The starting design is a 71-residue minibinder with three helices and a long tail. Its second and third helices rest against a largely helical face of the target, a SprT-like domain-containing protein from Prevotellaceae, while its tail follows a neighbouring strand and loop.

Target sequence: MSNFLPSSAAIKQMLLKIYTCKEPFELYVVDRKFKRRLGTYFVEKQKINIYAKGMDGHIIMEVAIHEYAHHIHHTEQYTWDVRRKDRSHGEKFWRIYSALMAKAICKDIFKDDLICDIITQ

Starting binder sequence: MTHIQRLIAEAAEAETAEEHLAILRMIAPAILAELDSYSEEERAEIMRLLREADPLWFAPPNEEPPEEDLQ

Folding the sequences together gives this model.
């Protein structure tokens, strides 16, 4: 496992700027590219991997927001005991994801100067 | 066909991750503005269409990418 790549710390800071989550998480920018996998959220580890090789900074942030929605979905629900009715990509996930995207847009997270910060450190 | 359903159909036809994510960016505000106005049956259909369109680019949580997909 390596700690390198576009700035994980900058991506985490932008995610927390979008929404300050209640539970801690780790984020790793992995210098690999997979055919059909842009990122992964690991539930028990509370860890986000982004497979970012060759990926534009705007795309990196969009993938990060998607996995962050899983983190929030998993860790911030009162009704954890109803999760058999609530799929990992169910209505609750999509409502969380949509709220995060709206917040990101309103906070200008996708402006080029902020995106440049994540790819340069 | 509803606005959300049209966007989902476009996302399902995307050929690149970039195209898919760009359409998801448009779907997000539509969900916030419109989803609560639909019946439970209509929301279930939208969720079914979203599930069909999304698995091409994102796996469920805990799924390691297979080594054969490495590029």
């Amino acid at each position: 496992m390596s700690n390198f790549l576009p700035s994980s710390a900058a991506i985490k800071q932008m995610l927390l700027k979008i929404y300050t989550c209640k539970e801690p998480f780790e984020l790793y920018v992995v210098d690999r590219k997979f055919k059909r996998r842009l990122g992964t959220y690991f539930v028990e580890k509370q860890k986000i991997n982004i497979y970012a090789k060759g990926m534009d900074g705007h795309i990196i942030m969009e993938v990060a927001i998607h996995e962050y929605a899983h983190h929030i979905h998993h860790t911030e629900q009162y009704t954890w005991d109803v999760r058999r009715k609530d799929r990992s990509h169910g209505e609750k996930f999509w409502r969380i994801y949509s709220a995060l995207m709206a917040k990101a847009i309103c906070k200008d997270i996708f402006k080029d100067d902020l995106i440049c910060d994540i790819i340069t450190q | 066909m509803t606005h959300i359903q049209r966007l989902i159909a476009e996302a399902a036809e995307a050929e690149t991750a970039e195209e898919h994510l760009a359409i998801l960016r448009m779907i997000a505000p539509a969900i916030l503005a419109e989803l609560d106005s639909y019946s439970e049956e209509e929301r279930a259909e939208i969720m079914r269409l979203l599930r069909e369109a999304d698995p091409l680019w994102f796996a469920p949580p805990n799924e390691e990418p297979p080594e054969e997909d490495l590029q």

The binder's Leu24, Ile31, Met47 and Leu50 gather around target Trp94. Just past the third helix, binder Phe58 meets target Leu38, Val63 and His66, and the tail then makes backbone hydrogen bonds with target Tyr41, Lys35 and Lys33. All structures and effects described here are a structural model's predictions, plausible but untested by experiment.

## Variant 1: N62M

Does N62M give better predicted affinity than the starting design has? No, far poorer. In the binder's tail, Asn62 pairs its backbone with target Tyr41, touches target Val43 and hydrogen-bonds to that valine's backbone. With methionine, the binder cannot be placed reliably. Methionine lacks asparagine's amide, so this version of the design may depend on that polar attachment.

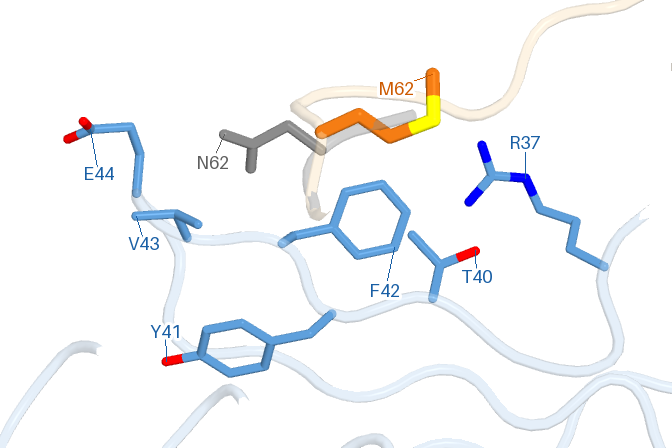
N62M near target Tyr41, Phe42 and Val43, with the old side chain gray, the new one orange and target residues blue. Dashes in these pictures mark polar contacts in a single prediction; the text counts only contacts that most of the models share.

## Variant 2: L50V

Is L50V good or bad for binding? Very bad, by prediction. Leu50, in the binder's third helix, leans on target Trp94, and the valine variant finds no dependable position on the target. Valine is shorter and less suited to helices, so it may fall short of the ring or unsettle the helix.

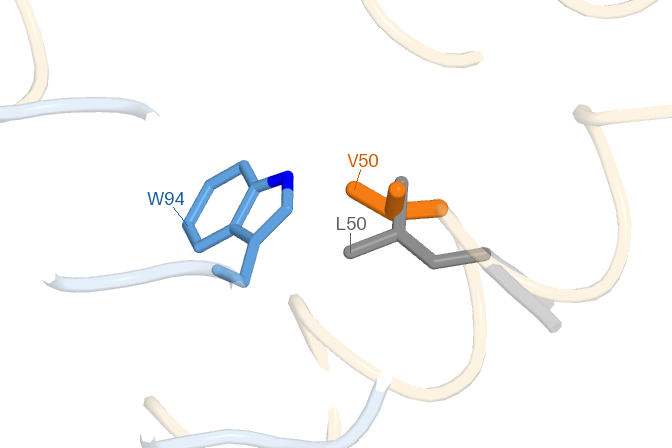
L50V beside target Trp94.

## Variant 3: A44R

If A44R were made, would binding suffer? No, predicted binding would actually improve. Neither residue at this third-helix position keeps a steady contact with the target. Elsewhere, binder Asp54 gains a hydrogen bond to target His66, which suggests an indirect benefit, though the contacts do not show how it arises. A44R is kept, and this variant becomes the incumbent, the best design so far.

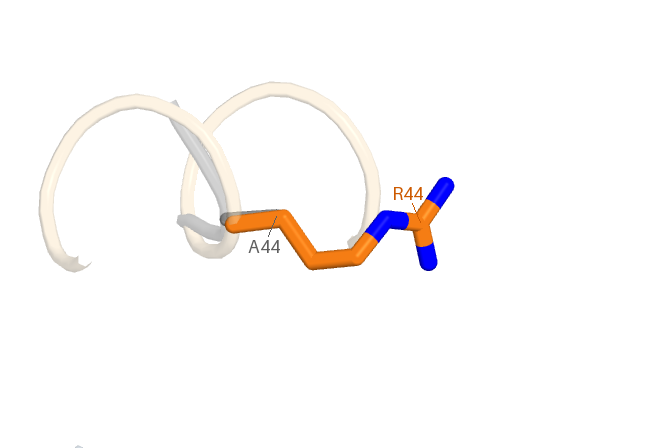
A44R, with no target residue near enough to draw.

## Variant 4: N62G

Does N62G give better predicted affinity than the incumbent has? No, much poorer. Binder Asn62 holds the tail against target Tyr41 and Val43, and with glycine the binder's placement becomes uncertain. Losing the side-chain hydrogen bond while loosening the backbone may be more than the present design can absorb.

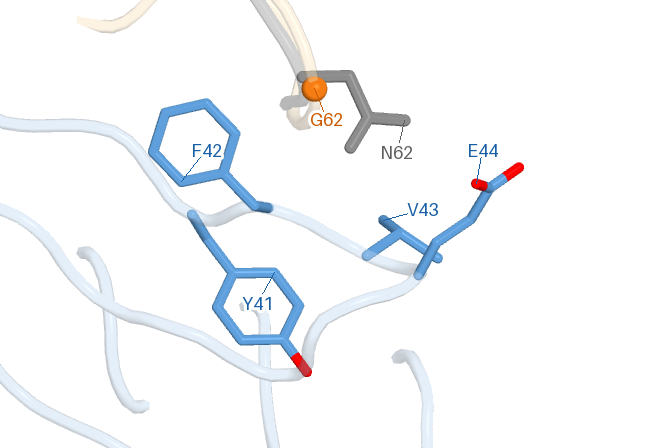
N62G alongside target Tyr41, Phe42, Val43 and Glu44.

## Variant 5: L56Q

Is L56Q good or bad for binding? Neither, in the prediction. Leu56, late in the binder's third helix, only grazes target Arg36, and glutamine does the same. The tail gains contacts with target Tyr41 and Arg37, to no clear benefit. The incumbent keeps its leucine.

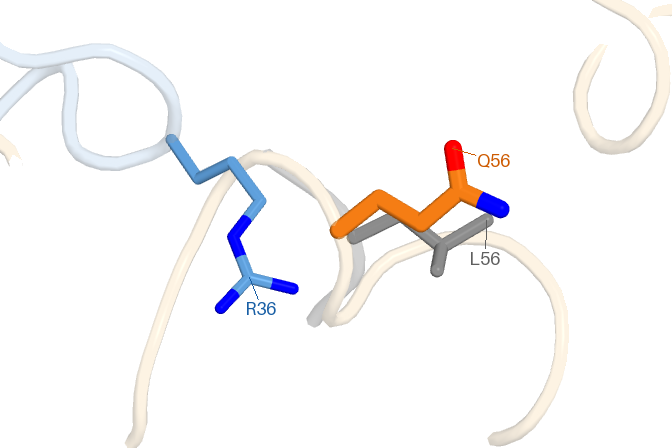
L56Q near target Arg36.

## Variant 6: F58D

Would binding suffer with F58D? Yes, it is predicted to suffer severely. Binder Phe58 nestles against target Leu38, Val63 and His66, whereas the aspartate variant has no convincing bound arrangement. A short, charged side chain probably cannot replace the ring's broad nonpolar surface, and it is costly to shield from water.

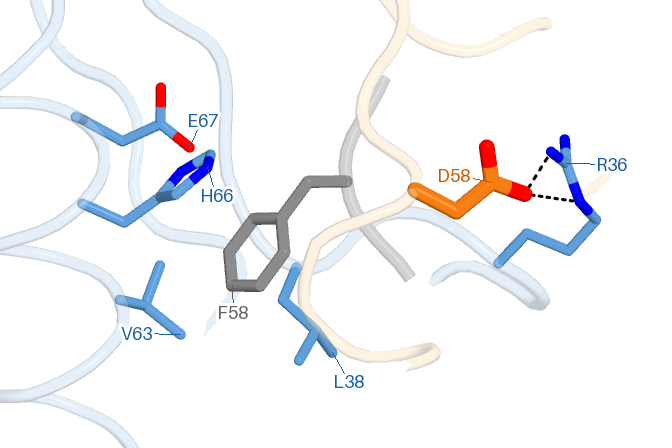
F58D among target Leu38, Val63, His66 and Glu67.

## Variant 7: L32Q+N62L

Does L32Q+N62L improve on the incumbent's predicted affinity? No, it falls far below. Leu32, in the binder's second helix, touches target Ser98 and Ala99, while binder Asn62 grips the target's strand. With both replaced, the model cannot settle how the binder sits. One mutation makes a nonpolar contact polar and the other removes a hydrogen-bonding amide, so either or both could be responsible.

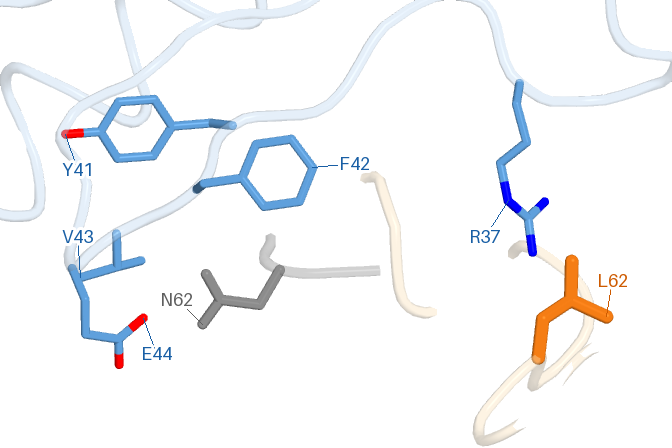
N62L near target Tyr41, Phe42 and Val43, with the variant laid onto the earlier design's pose.

## Variant 8: P29F+L49E

Is P29F+L49E good or bad for binding? Good, according to the model. Pro29, in the binder's second helix, has no lasting target contact, but phenylalanine reaches target Ala102 and Ile105. Binder position 49, in the third helix, makes no steady contact before or after. Elsewhere, the binder gains packing with target Tyr97, Gly90 and Tyr41, and its Leu32 loses target Ala99.

Covering a nonpolar patch and removing a proline from a helix are both plausible benefits, but neither mutation is tested alone. The pair is carried forward together.

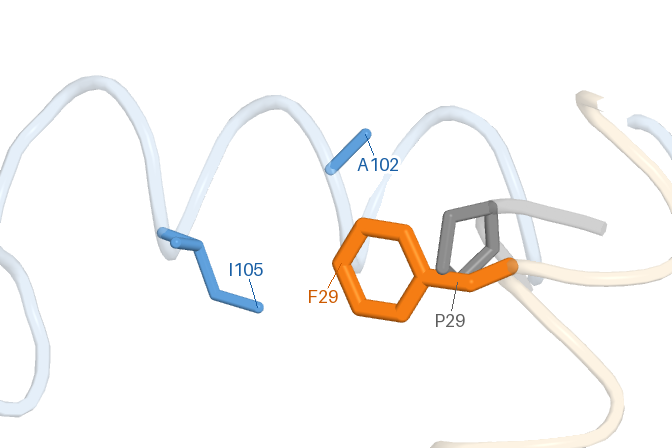
P29F beside target Ala102 and Ile105.

## Variant 9: P55G

If P55G were made, would binding suffer? No, it is predicted to improve greatly. Pro55, in the binder's third helix, has no steady target contact, and glycine merely brushes target Arg37. The telling changes are nearby: binder Asp54 now packs against target His66, and binder Phe58 reaches target Glu67, although binder Gln71 loses target Phe34. Removing proline's rigid ring may let its neighbours settle more closely. P55G joins the incumbent.

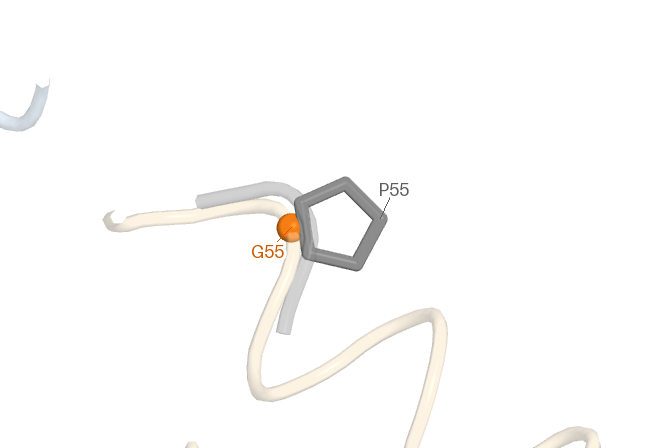
P55G, with no target residue close enough to show.

## Variant 10: A14S+D69E

Does A14S+D69E give better predicted affinity than the incumbent has? No, about equal. Binder position 14, in a loop, skims target Arg36 either way. In the tail, Glu69 keeps aspartate's contact with target Phe34 and its backbone bond to target Lys35, but trades packing on that lysine for a salt bridge to target Arg37. Gain and loss may cancel, and neither mutation is kept.

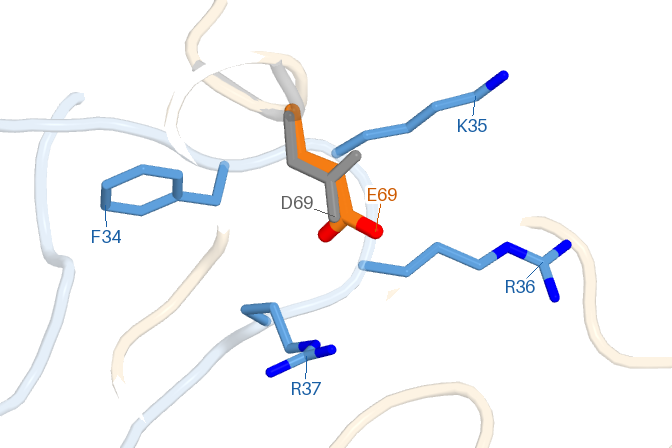
D69E near target Phe34, Lys35, Arg36 and Arg37.

## Variant 11: L70F

Is L70F good or bad for predicted binding? Neither. Leucine and phenylalanine at this tail position both lie against target Arg32 and Phe34. The larger ring finds no new partner, and the binder keeps Leu70.

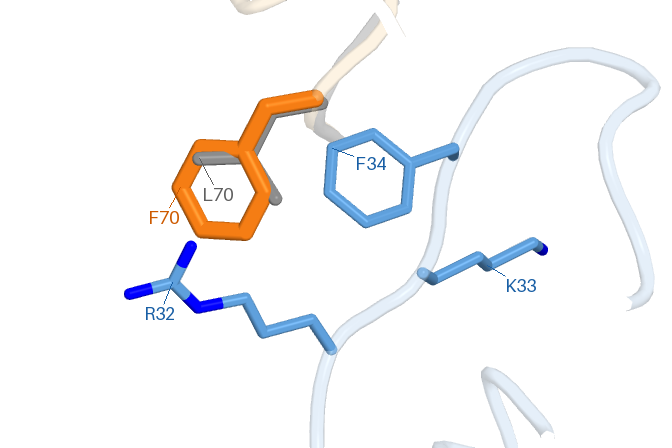
L70F beside target Arg32, Lys33 and Phe34.

## Variant 12: E64Q

Would binding suffer with E64Q? No, it is expected to hold steady. Glu64 in the binder's tail rests on target Phe42, as does the similarly shaped glutamine. The contact apparently does not need a negative charge. The incumbent stands.

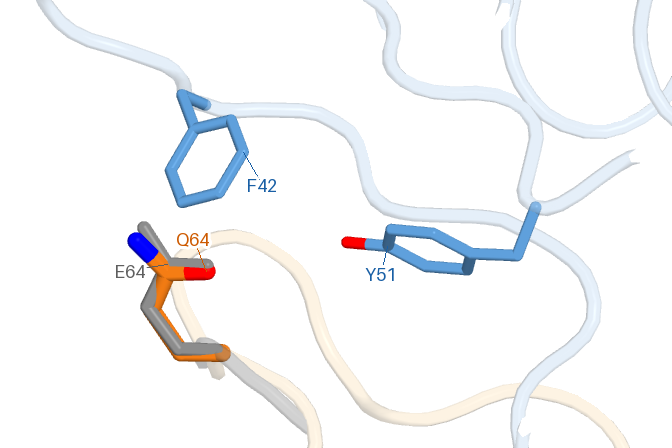
E64Q near target Phe42 and Tyr51.

## Variant 13: N62G

Does N62G, made on the current incumbent, give better predicted affinity? No, about equal. Glycine loses asparagine's contacts with target Val43 but retains the backbone pairing with target Tyr41. Binder Glu63 gains a backbone hydrogen bond to target Arg37, while binder Trp57 loses its packing on target Arg36.

The same mutation is very damaging in variant 4, before P29F, L49E and P55G are present. Together, those changes may secure the binder enough to spare this side chain, a reminder that a mutation's effect depends on its background. Asn62 stays.

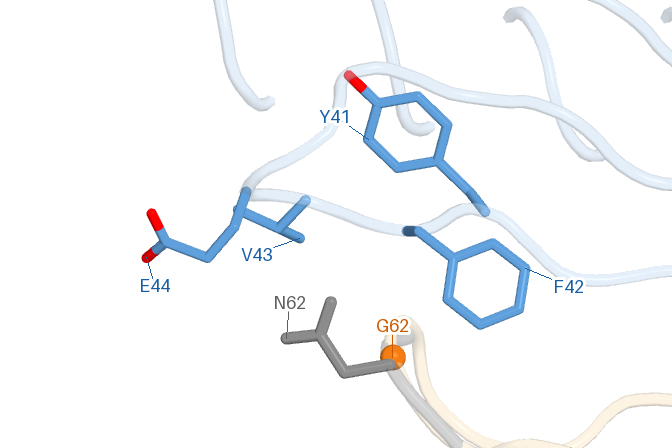
N62G beside target Tyr41, Phe42, Val43 and Glu44.

## Variant 14: R44G+Q71E

Is R44G+Q71E good or bad for binding? Neither, as modelled. Binder position 44 still lacks a steady target contact. At the tail's tip, Glu71 preserves glutamine's backbone bond to target Lys33 and contact with target Lys35, and adds packing and a salt bridge with Lys33. That gain could offset a cost of glycine in the helix, or both mutations could matter little. The pair is not adopted.

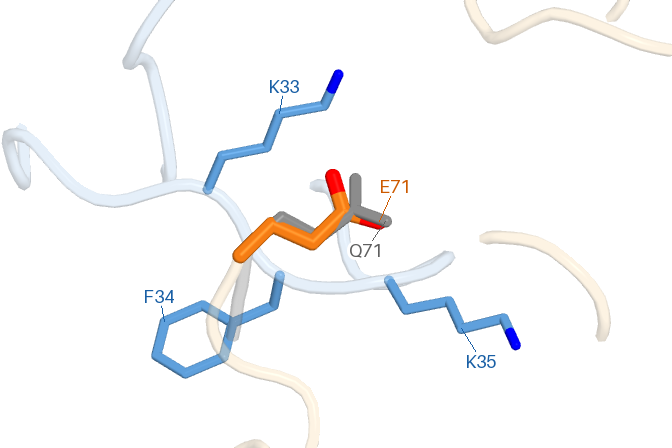
Q71E near target Lys33, Phe34 and Lys35.

## Variant 15: F58Y

If F58Y were made, would binding suffer? Yes, predicted binding would weaken. Tyrosine keeps phenylalanine's contacts with target Leu38, His66 and Glu67 but loses Val63, and binder Arg25 stops packing against target Glu62. The added hydroxyl may fit poorly near the nonpolar valine and shift the ring.

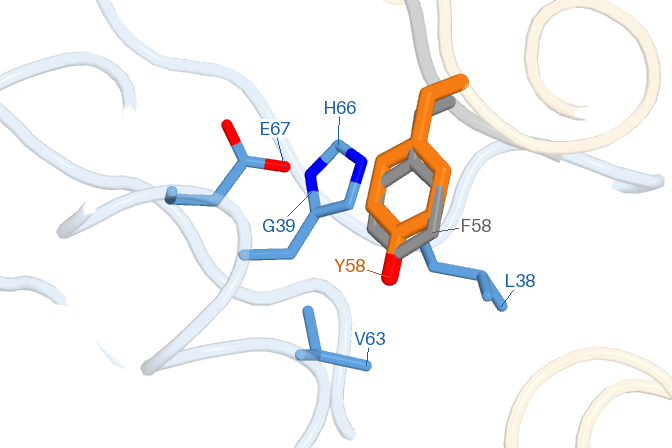
F58Y among target Leu38, Val63, His66 and Glu67.

## Variant 16: E15L+L21Y

Does E15L+L21Y give better predicted affinity than the incumbent has? No, far poorer. Binder position 15, in a loop, loses a faint touch on target Arg36. In the second helix, Leu21 lies against target Ile59 and Glu62, whereas tyrosine exchanges Ile59 for Val63. Binder Trp57 also loses its packing and backbone bond with target Leu38, and binder Arg25 its packing on target Glu62. The bulky tyrosine may wedge the surfaces apart, though its effect cannot be separated from that of E15L.

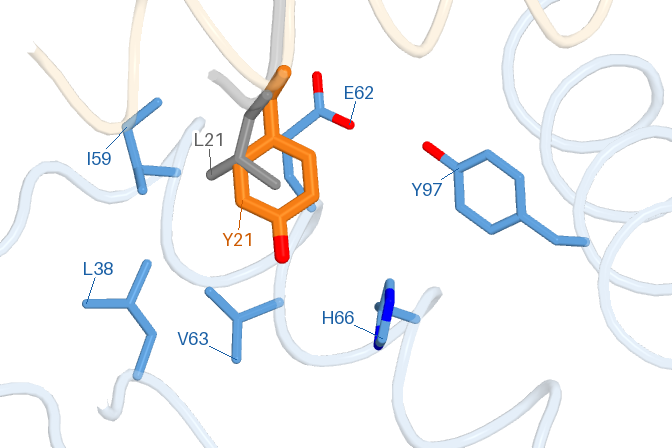
L21Y near target Leu38, Ile59, Glu62 and Val63.

## Variant 17: F58S

Is F58S good or bad for binding? Very bad, the model predicts. Where phenylalanine presses on target Leu38, Val63, His66 and Glu67, serine only just reaches Arg36, His66 and Glu67. Binder Arg25 and Asp54 lose packing too, and binder Trp57 loses its backbone bond to target Leu38. The ring seems to anchor the surrounding interface in a way a small polar group cannot.

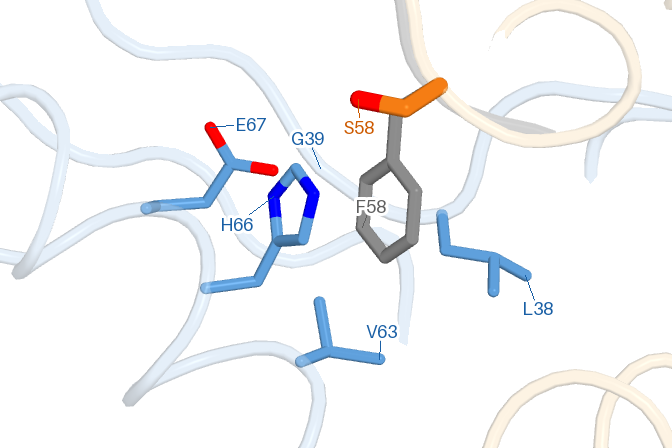
F58S among target Leu38, Val63, His66 and Glu67.

## Variant 18: D69E

Would binding suffer with D69E alone? No, predicted binding would hold steady. This time the binder's glutamate keeps all of aspartate's contacts with target Phe34 and Lys35 and adds the salt bridge to target Arg37. Even without lost packing, the bridge brings no clear gain, perhaps because water competes for charges along the tail. Asp69 remains.

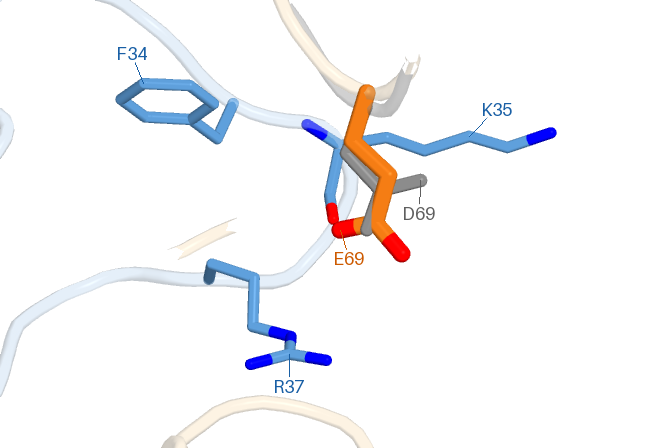
D69E beside target Phe34, Lys35 and Arg37.

## Variant 19: A9E

Does A9E give better predicted affinity than the incumbent has? No, about the same. Neither alanine nor glutamate at this position in the binder's first helix engages the target consistently. A salt bridge appears between binder Glu40 and target Arg87 without evident benefit, and A9E is left out.

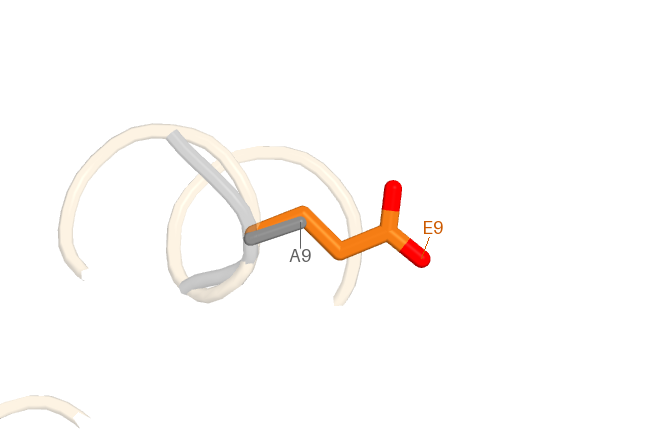
A9E, with no target residue within drawing distance.

## What the target wants

The best design overall is variant 9, which carries P29F+A44R+L49E+P55G. Its interface is modelled with confidence, and it is predicted to bind far better than the starting design.

Final binder sequence: MTHIQRLIAEAAEAETAEEHLAILRMIAFAILAELDSYSEEERREIMRELREADGLWFAPPNEEPPEEDLQ

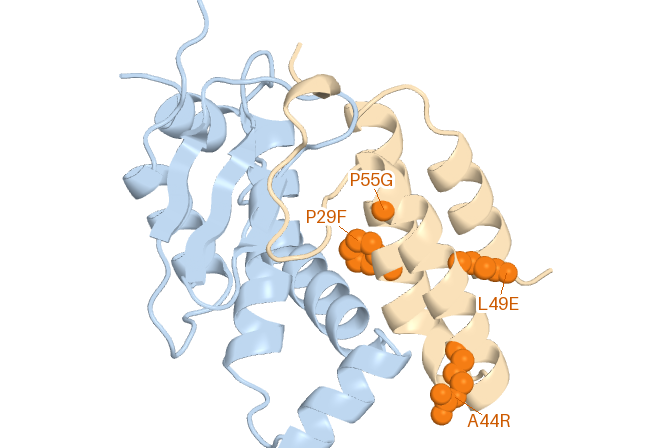
The whole final complex, with the target pale blue, the binder pale orange and the side chains that differ from the start as orange spheres.

The predictions favor closely fitted nonpolar side chains against the target's helices. Binder position 58 prefers phenylalanine against target Leu38, Val63, His66 and Glu67: tyrosine is worse, and serine or aspartate far worse. Leucine suits position 50, against target Trp94, much better than valine does. Paired mutations suggest, less firmly, keeping leucine at binder positions 21 and 32 and placing phenylalanine at 29, against target Ala102 and Ile105.

The predictions also favor glycine over proline at binder position 55 and arginine over alanine at 44, both apparently for indirect reasons. Backbone hydrogen bonds from binder Trp57, Asn62, Asp69 and Gln71 fasten the design along the target's strand and loop. Asparagine is the safest choice at 62, although the final design tolerates glycine there.

Extra salt bridges or a larger ring near the tail's end offer little predicted gain. The changes to avoid are those that shrink, enlarge or add polarity to the fitted nonpolar side chains at the centre of the interface.